# Mutating a helical minibinder against a FAR-RED IMPAIRED RESPONSE 1-like protein

A tryptophan on a β-strand marked the binding site on the target, a FAR-RED IMPAIRED RESPONSE 1-like protein from Cannabaceae. The site also took in other strand residues, loops and a helical surface, all facing a three-helix binder of 64 residues.

Target sequence: MSHVALQSGGYERIPCQLQDVYNRVASAKREEKIETDSEGALGFLDCLAEKDPNFFVVYQVDEENQLANLFWADGNSHVEYVAFGDVLGFDTTYMKNEYNKPLTVLIGVNHHFNTCIFGFALLLHEKLPSYCWLLQKFLECRGDKKPNVVVTDKDVAMKQAIMEQMPDVTHRLCA

Starting binder: PPRELLRLAIELVEMIENFSPEELANYDIEDPDETEEQRVRREIIRGLVKFAEAILDEYDAASQ

Structure prediction before any mutation:
């Protein structure tokens, strides 16, 4: 990645918000060598949700108390779900990284037939328990509003999770 | 602990870095000629950056 200085909002620049994230992560990595311990990350994630009422975050830890399942959504995704949540889709094709958990993107279609994003998930596995957890938390996030139709790839575990968590919803496969 | 927040922020940055340099340079700019797939990828980058920033805000507060 080139570090050429930006002179306009163009192809060679690094947007300020992204550059700030890079700088803060680099700075925090250096500080990690100087030991400081505090109470668990679970409390900090809860504080994040309380500080921004439009931001929803929920998580699940594994038997070793490490982050296993995570779902988050911002306030814009809430507004879009209220307006367009009749059709809900799940897509993992946008991020394929052998070294990281796959990113699941919860999507819909707006009134212009464009894709809109309802939220993001990092799941421990692509199996029934994680999918059931995701569906439960997504519905909790959205105040009991259920979609009319759910569209997924040909994942058997996701189909089963939909049957268990949303029994009245029509399930369709996306080609 | 603050280390778990930093670990999550690092993971988010790693996901962000899977996008091409061109996508990362332009994720905050609407392009009327972009495809729907390009627009959605742009929105995914925006979502990842926003969440990473929120996590880092909590990390910084915990480190005070």
């Amino acid at each position: 990645m080139s570090h050429v200085a930006l002179q306009s909002g163009g192809y060679e620049r690094i947007p300020c918000q992204l550059q700030d994230v890079y700088n803060r992560v680099a700075s925090a990595k250096r500080e990690e060598k100087i030991e400081t311990d505090s109470e668990g990350a679970l409390g900090f994630l809860d504080c994040l949700a309380e500080k921004d009422p439009n931001f929803f975050v929920v998580y699940q830890v594994d038997e070793e108390n490490q982050l296993a399942n995570l779902f988050w959504a911002d306030g814009n995704s809430h507004v879009e779900y209220v307006a367009f949540g009749d059709v809900l889709g799940f897509d993992t094709t946008y991020m394929k990284n052998e070294y990281n958990k796959p990113l699941t993107v919860l999507i819909g279609v707006n009134h212009h037939f464009n894709t809109c994003i309802f939220g993001f998930a990092l799941l421990l596995h692509e199996k029934l328990p994680s999918y059931c957890w995701l569906l439960q938390k997504f519905l909790e996030c959205r105040g009991d509003k259920k979609p009319n139709v759910v569209v997924t790839d040909k994942d058997v575990a996701m189909k089963q999770a939909i049957m268990e968590q949303m029994p009245d919803v029509t399930h369709r496969l996306c080609a | 602990p603050p280390r778990e927040l930093l670990r999550l922020a690092i993971e988010l940055v790693e996901m962000i870095e899977n996008f091409s340099p061109e996508e990362l340079a332009n994720y905050d700019i609407e392009d009327p000629d972009e495809t729907e797939e390009q627009r959605v990828r742009r929105e995914i980058i925006r979502g990842l950056v926003k969440f990473a920033e929120a996590i880092l805000d909590e990390y910084d507060a915990a480190s005070q």

All structures and effects on binding were computational judgments drawn from predicted interfaces, not measurements. Each step mutated the reference, the best binder so far, and was compared with it.

## Step 1: Leu48His

Leu48His, in helix 3, was predicted to diminish binding sharply. Leucine had rested against target Trp72, and histidine also reached target Leu103 and Phe120. Burying a polar ring among these hydrophobic groups probably cost more than the added contact returned.

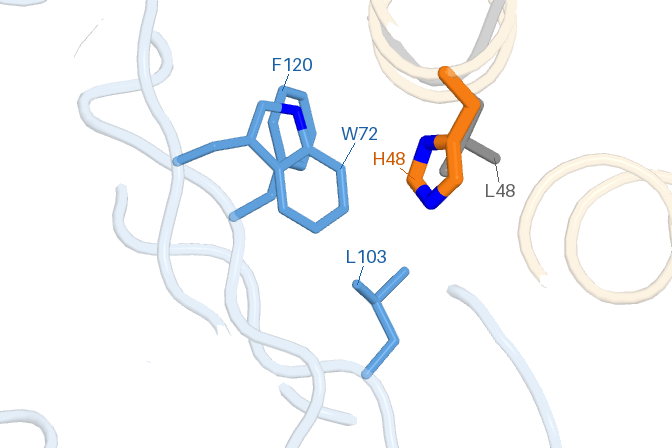
Leu48His, with the old side chain gray, the new one orange, and target Trp72, Leu103 and Phe120 blue. Throughout, dashed lines are the polar contacts of just the one model drawn; a bond that most other predictions lack is treated as absent in the text.

## Step 2: Glu43Leu

Glu43Leu was predicted to boost binding and entered the reference. The helix 3 glutamate had only grazed target Ile117 and Phe120, whereas leucine settled against Ile117. This nonpolar patch apparently suited a hydrocarbon better than a charge.

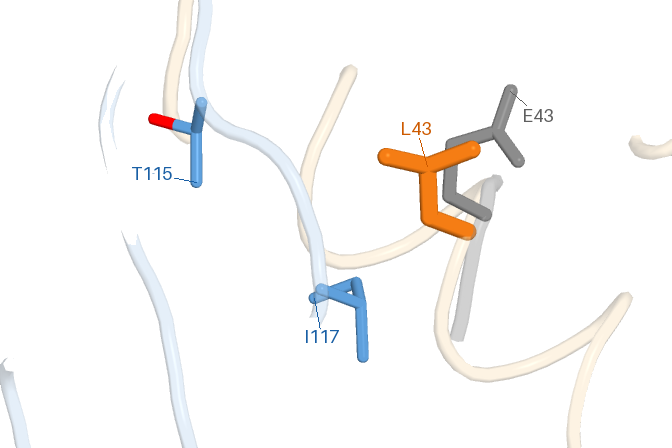
Glu43Leu beside target Thr115 and Ile117.

## Step 3: Pro21His

In helix 2, Pro21His was predicted to be damaging. Proline had touched target Val4 and Glu12, and histidine kept only Glu12. Losing the valine contact, or proline's rigidity, may have been responsible.

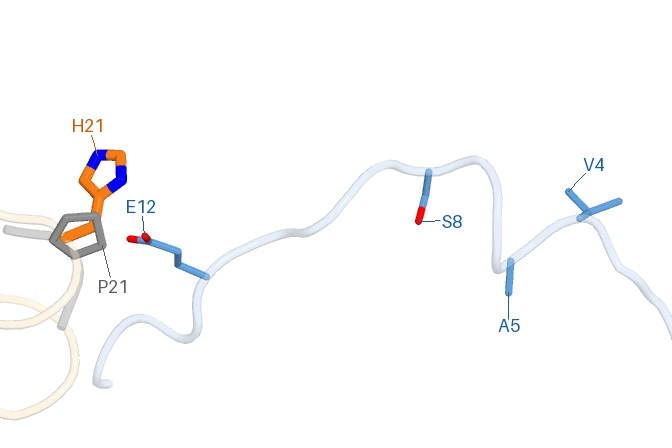
Pro21His near target Val4 and Glu12.

## Step 4: Arg3Lys/Phe51Ala

Arg3Lys/Phe51Ala was predicted to be advantageous and was carried forward. Binder position 3 had little target contact with either side chain. In helix 3, Phe51 had met target Phe55, Leu70 and Trp72, while alanine retained only Trp72. Helix 1 meanwhile exchanged target Ala41 and Phe44 for Tyr59, Gln66 and Leu67. Removing the ring may have let the binder reseat, although neither mutation was tested alone.

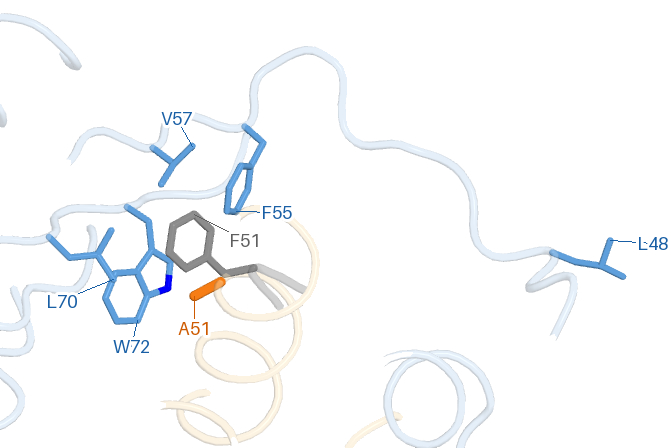
Phe51Ala facing target Phe55, Leu70 and Trp72.

## Step 5: Lys50Tyr

Binding was predicted to diminish with Lys50Tyr. The helix 3 lysine had touched target Phe55 and formed a salt bridge with target Asp74. Tyrosine lay against both, and against target Gln17, without pairing charges. Either the lost charge or the bulky ring could have mattered.

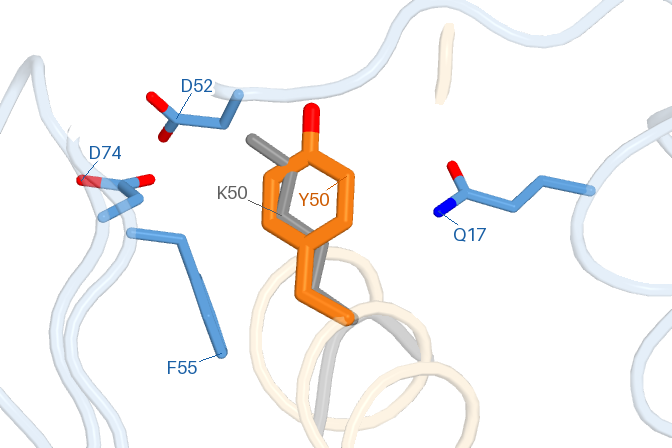
Lys50Tyr among target Gln17, Phe55 and Asp74.

## Step 6: Val13Phe/Ile16Tyr

The helix 1 pair Val13Phe/Ile16Tyr was predicted to be severely damaging. Position 13 kept target Tyr22 and added Val25, while position 16 stayed on target Leu18. However, binder Ala25 and Tyr27 lost their respective holds on target Arg13 and Leu18, suggesting that the larger rings displaced nearby parts of the interface.

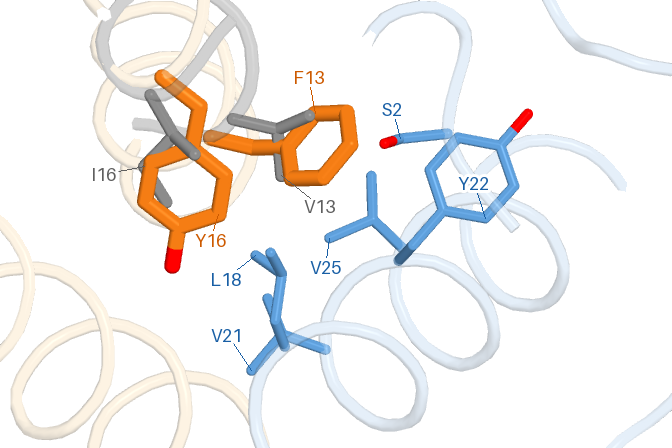
Val13Phe/Ile16Tyr against target Leu18, Tyr22 and Val25.

## Step 7: Glu4Tyr/Asn18Gln

Glu4Tyr/Asn18Gln, predicted to boost binding, gave the next reference. Early in helix 1, glutamate had touched target Asn65 and Gln66, whereas tyrosine spanned Tyr59, Val61 and Asn65. At the far end, the longer glutamine preserved contact with target Met95 and added a hydrogen bond to the target's Lys96 backbone. Either the aromatic packing or the extra reach could have helped.

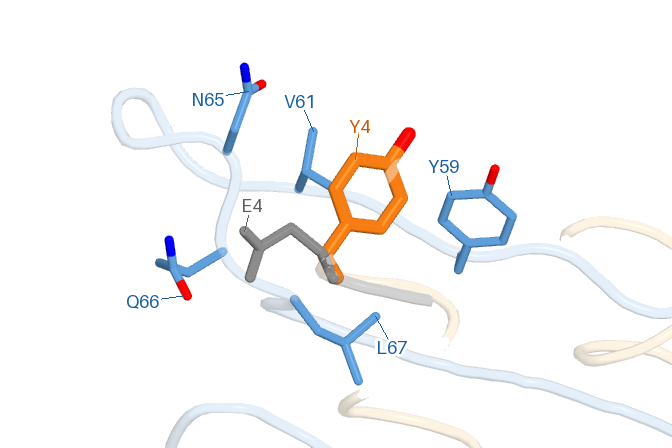
Glu4Tyr with target Tyr59, Val61, Asn65 and Gln66.

## Step 8: Glu14Asp/Glu53Tyr

Glu14Asp/Glu53Tyr was predicted to be tolerated, leaving the reference unchanged. Aspartate still held a negative charge near target Glu98. Tyrosine replaced a likely repulsion from target Asp20 with a hydrogen bond and lay along target Gln17 and Val21. Binder Val49, however, lost target Gln17 and Leu18, perhaps cancelling the gain.

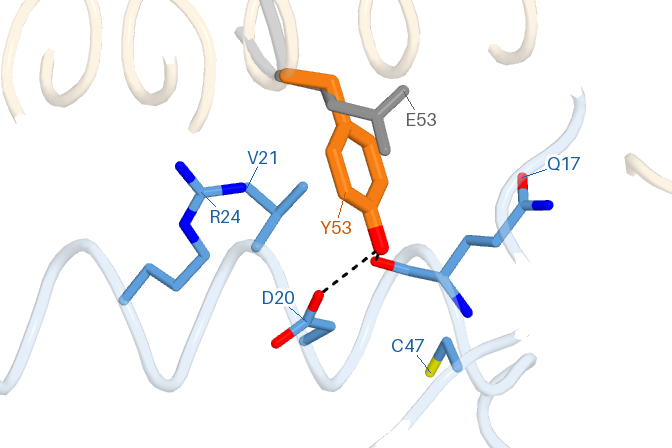
Glu53Tyr alongside target Gln17, Asp20 and Val21.

## Step 9: Asn26His/Ala52Pro

Asn26His/Ala52Pro was predicted to diminish binding greatly, and the variant could not be placed reliably on the target. Binder Asn26 had only brushed target Arg13, while Ala52 had sat against target Val21. Proline plausibly disrupted helix 3, but no dependable contacts were available to support this.

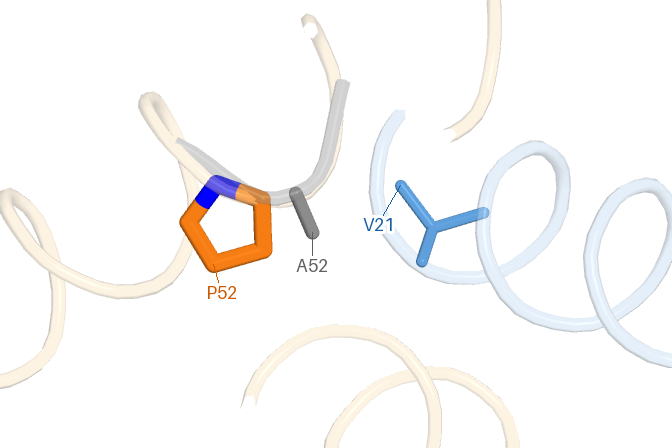
Ala52Pro near target Val21, with the variant overlaid on the reference pose.

## Step 10: Arg39His/Glu58Phe

Predicted binding held steady with Arg39His/Glu58Phe, and this helix 3 pair was not retained. Histidine gave up arginine's hydrogen bond to the backbone of target Thr115. Phenylalanine lost glutamate's hydrogen bond to target Tyr59 but covered that ring and nearby Val57. These bonds may have been minor, or offset by the new packing.

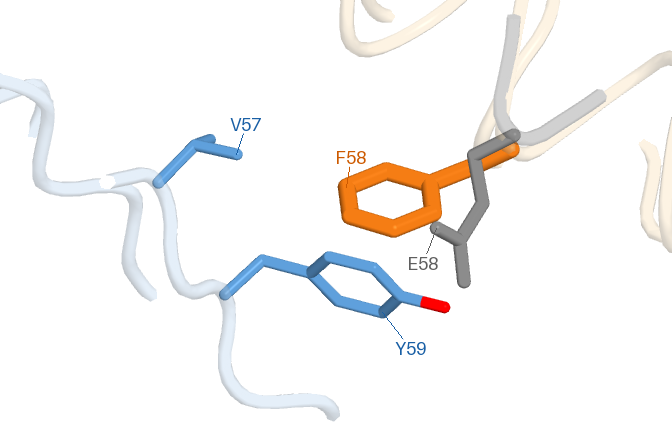
Glu58Phe over target Val57 and Tyr59.

## Step 11: Ile44Met/Gly47Ser

Ile44Met/Gly47Ser was predicted to be damaging. Methionine kept target Tyr94 and Phe120 and added Met95. Serine, like the glycine backbone, hydrogen-bonded to target Trp72, and it also touched Phe120. Binder Leu48 lost target Met95 and binder Lys50 lost its salt bridge, hinting at crowding along helix 3.

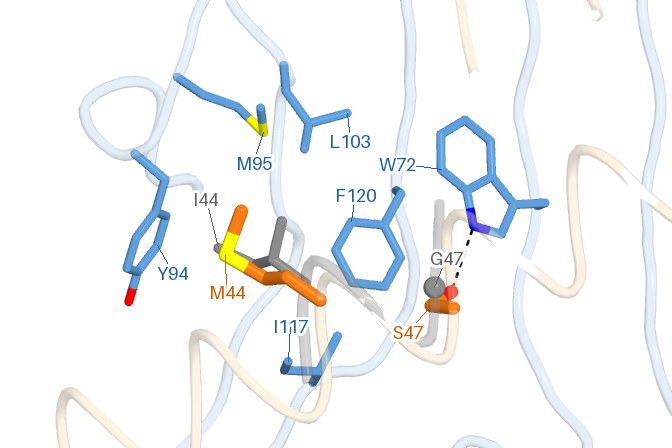
Ile44Met/Gly47Ser amid target Trp72, Tyr94, Met95 and Phe120.

## Step 12: Val49Ile/Lys50Leu

Val49Ile/Lys50Leu was predicted to be tolerated but was not adopted. Isoleucine preserved valine's contacts with target Gln17 and Leu18. Leucine kept target Phe55 without the Asp74 salt bridge, so the earlier Lys50Tyr penalty more likely reflected the ring than the missing charge.

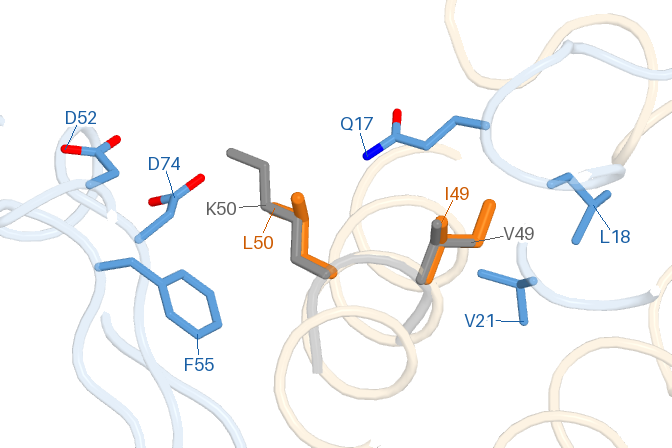
Val49Ile/Lys50Leu with target Gln17, Leu18, Phe55 and Asp74.

## Step 13: Arg39Gln/Ile55Ser

Binding was predicted to diminish steeply with Arg39Gln/Ile55Ser. Glutamine lost the bond to target Thr115, as histidine had without evident harm. Binder Ile55 had scarcely reached target Tyr59 and Leu70, and serine made no lasting contact. These contacts explained little, though the isoleucine may have supported the binder's own fold.

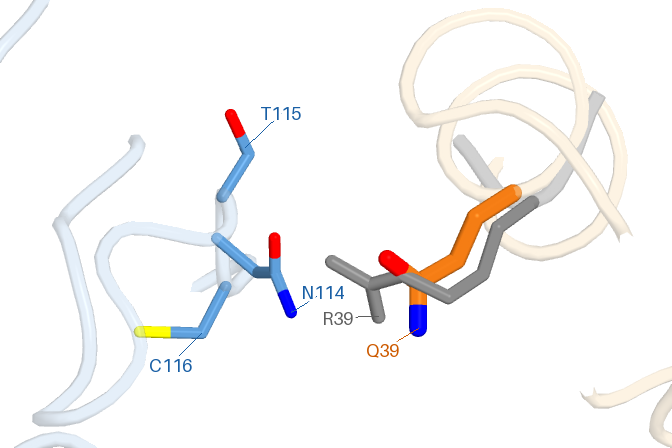
Arg39Gln near target Asn114 and Thr115.

## Step 14: Leu5Phe/Val40Tyr

Leu5Phe/Val40Tyr was predicted to be neutral, and the reference stood. Phenylalanine, like leucine, touched target Tyr59. Tyrosine extended valine's footprint on target Tyr94 and Thr115 to Val105, Ile107 and Ile117, and hydrogen-bonded to target Asp91. Contacts lost by binder Glu11 and Leu48 may have balanced these gains.

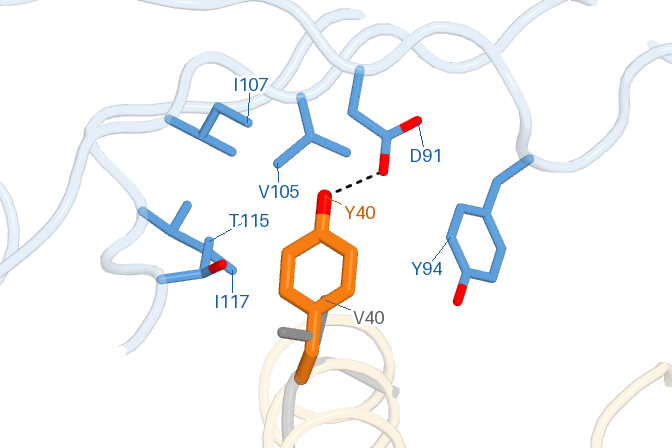
Val40Tyr among target Asp91, Tyr94, Ile107 and Thr115.

## Step 15: Glu11Ile/Lys50Leu

Glu11Ile/Lys50Leu was predicted to be tolerated, without displacing the reference. In helix 1, isoleucine surrendered a hydrogen bond to target Asn97 and only skimmed target Tyr99 and Leu122. Leucine again kept target Phe55 and lost the salt bridge. Neither polar link appeared essential.

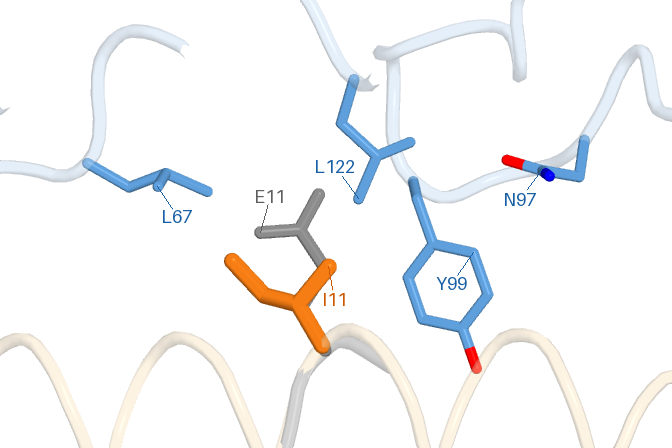
Glu11Ile beside target Asn97, Tyr99 and Leu122.

## Step 16: Ile44Val/Ala51Met

Ile44Val/Ala51Met was predicted to be highly damaging. Valine retained target Tyr94 and Phe120, while methionine reached beyond target Trp72 to Phe55, Val57 and Leu70. Helix 1 regained target Ala41 and Phe44, its partners when the binder carried Phe51. Bulk at position 51 may therefore have reversed the earlier reseating, although a cost from valine could not be excluded.

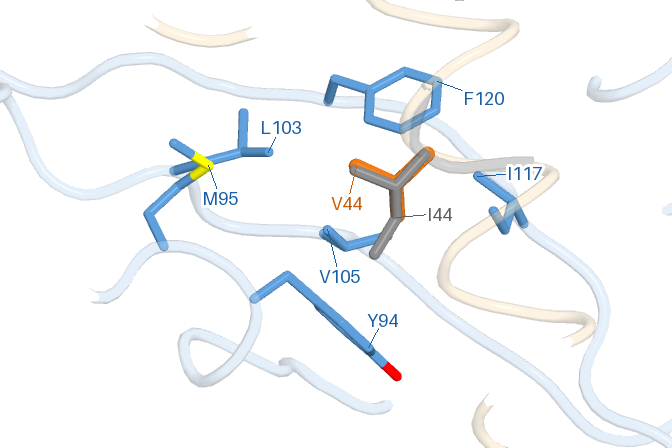
Ile44Val facing target Tyr94 and Phe120.

## The resulting design and the target's preferences

The best design carried Arg3Lys/Glu4Tyr/Asn18Gln/Glu43Leu/Phe51Ala and was predicted to bind far better than the starting binder.

Final sequence: PPKYLLRLAIELVEMIEQFSPEELANYDIEDPDETEEQRVRRLIIRGLVKAAEAILDEYDAASQ

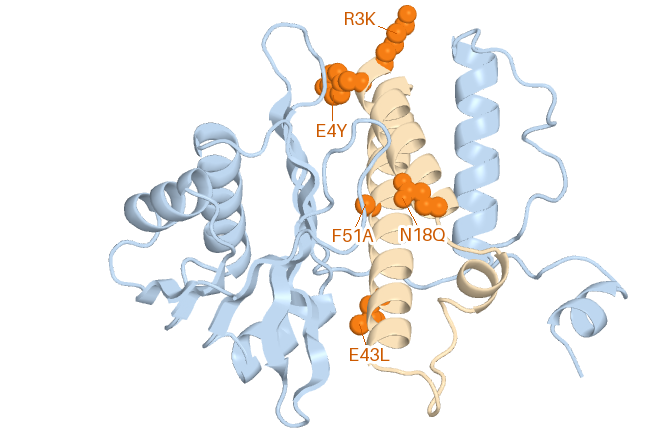
The whole final complex, with the target pale blue, the binder pale orange and the mutated side chains as orange spheres.

The predictions favored a largely nonpolar helix 3 against the target's hydrophobic surface: binder Leu43 on target Ile117, Ile44 on Tyr94 and Phe120, and Leu48 with the small Gly47 and Ala51 around Trp72. The target's helical surface suited modest aliphatic side chains at binder positions 13, 16, 49 and 52. On helix 1, an aromatic residue at position 4 and a longer amide at 18 were favored together. Polar links from binder positions 11, 39, 50 and 58 appeared replaceable.

The predictions disfavored histidine at binder positions 21 and 48 and tyrosine at 50. Paired mutations argued, less directly, against rings at 13 and 16, reshaping Ile44, added bulk at 47 or 51, proline within helix 3 and serine at 55. Overall, they favored side chains that fitted without displacing their neighbors over those that merely touched more of the target.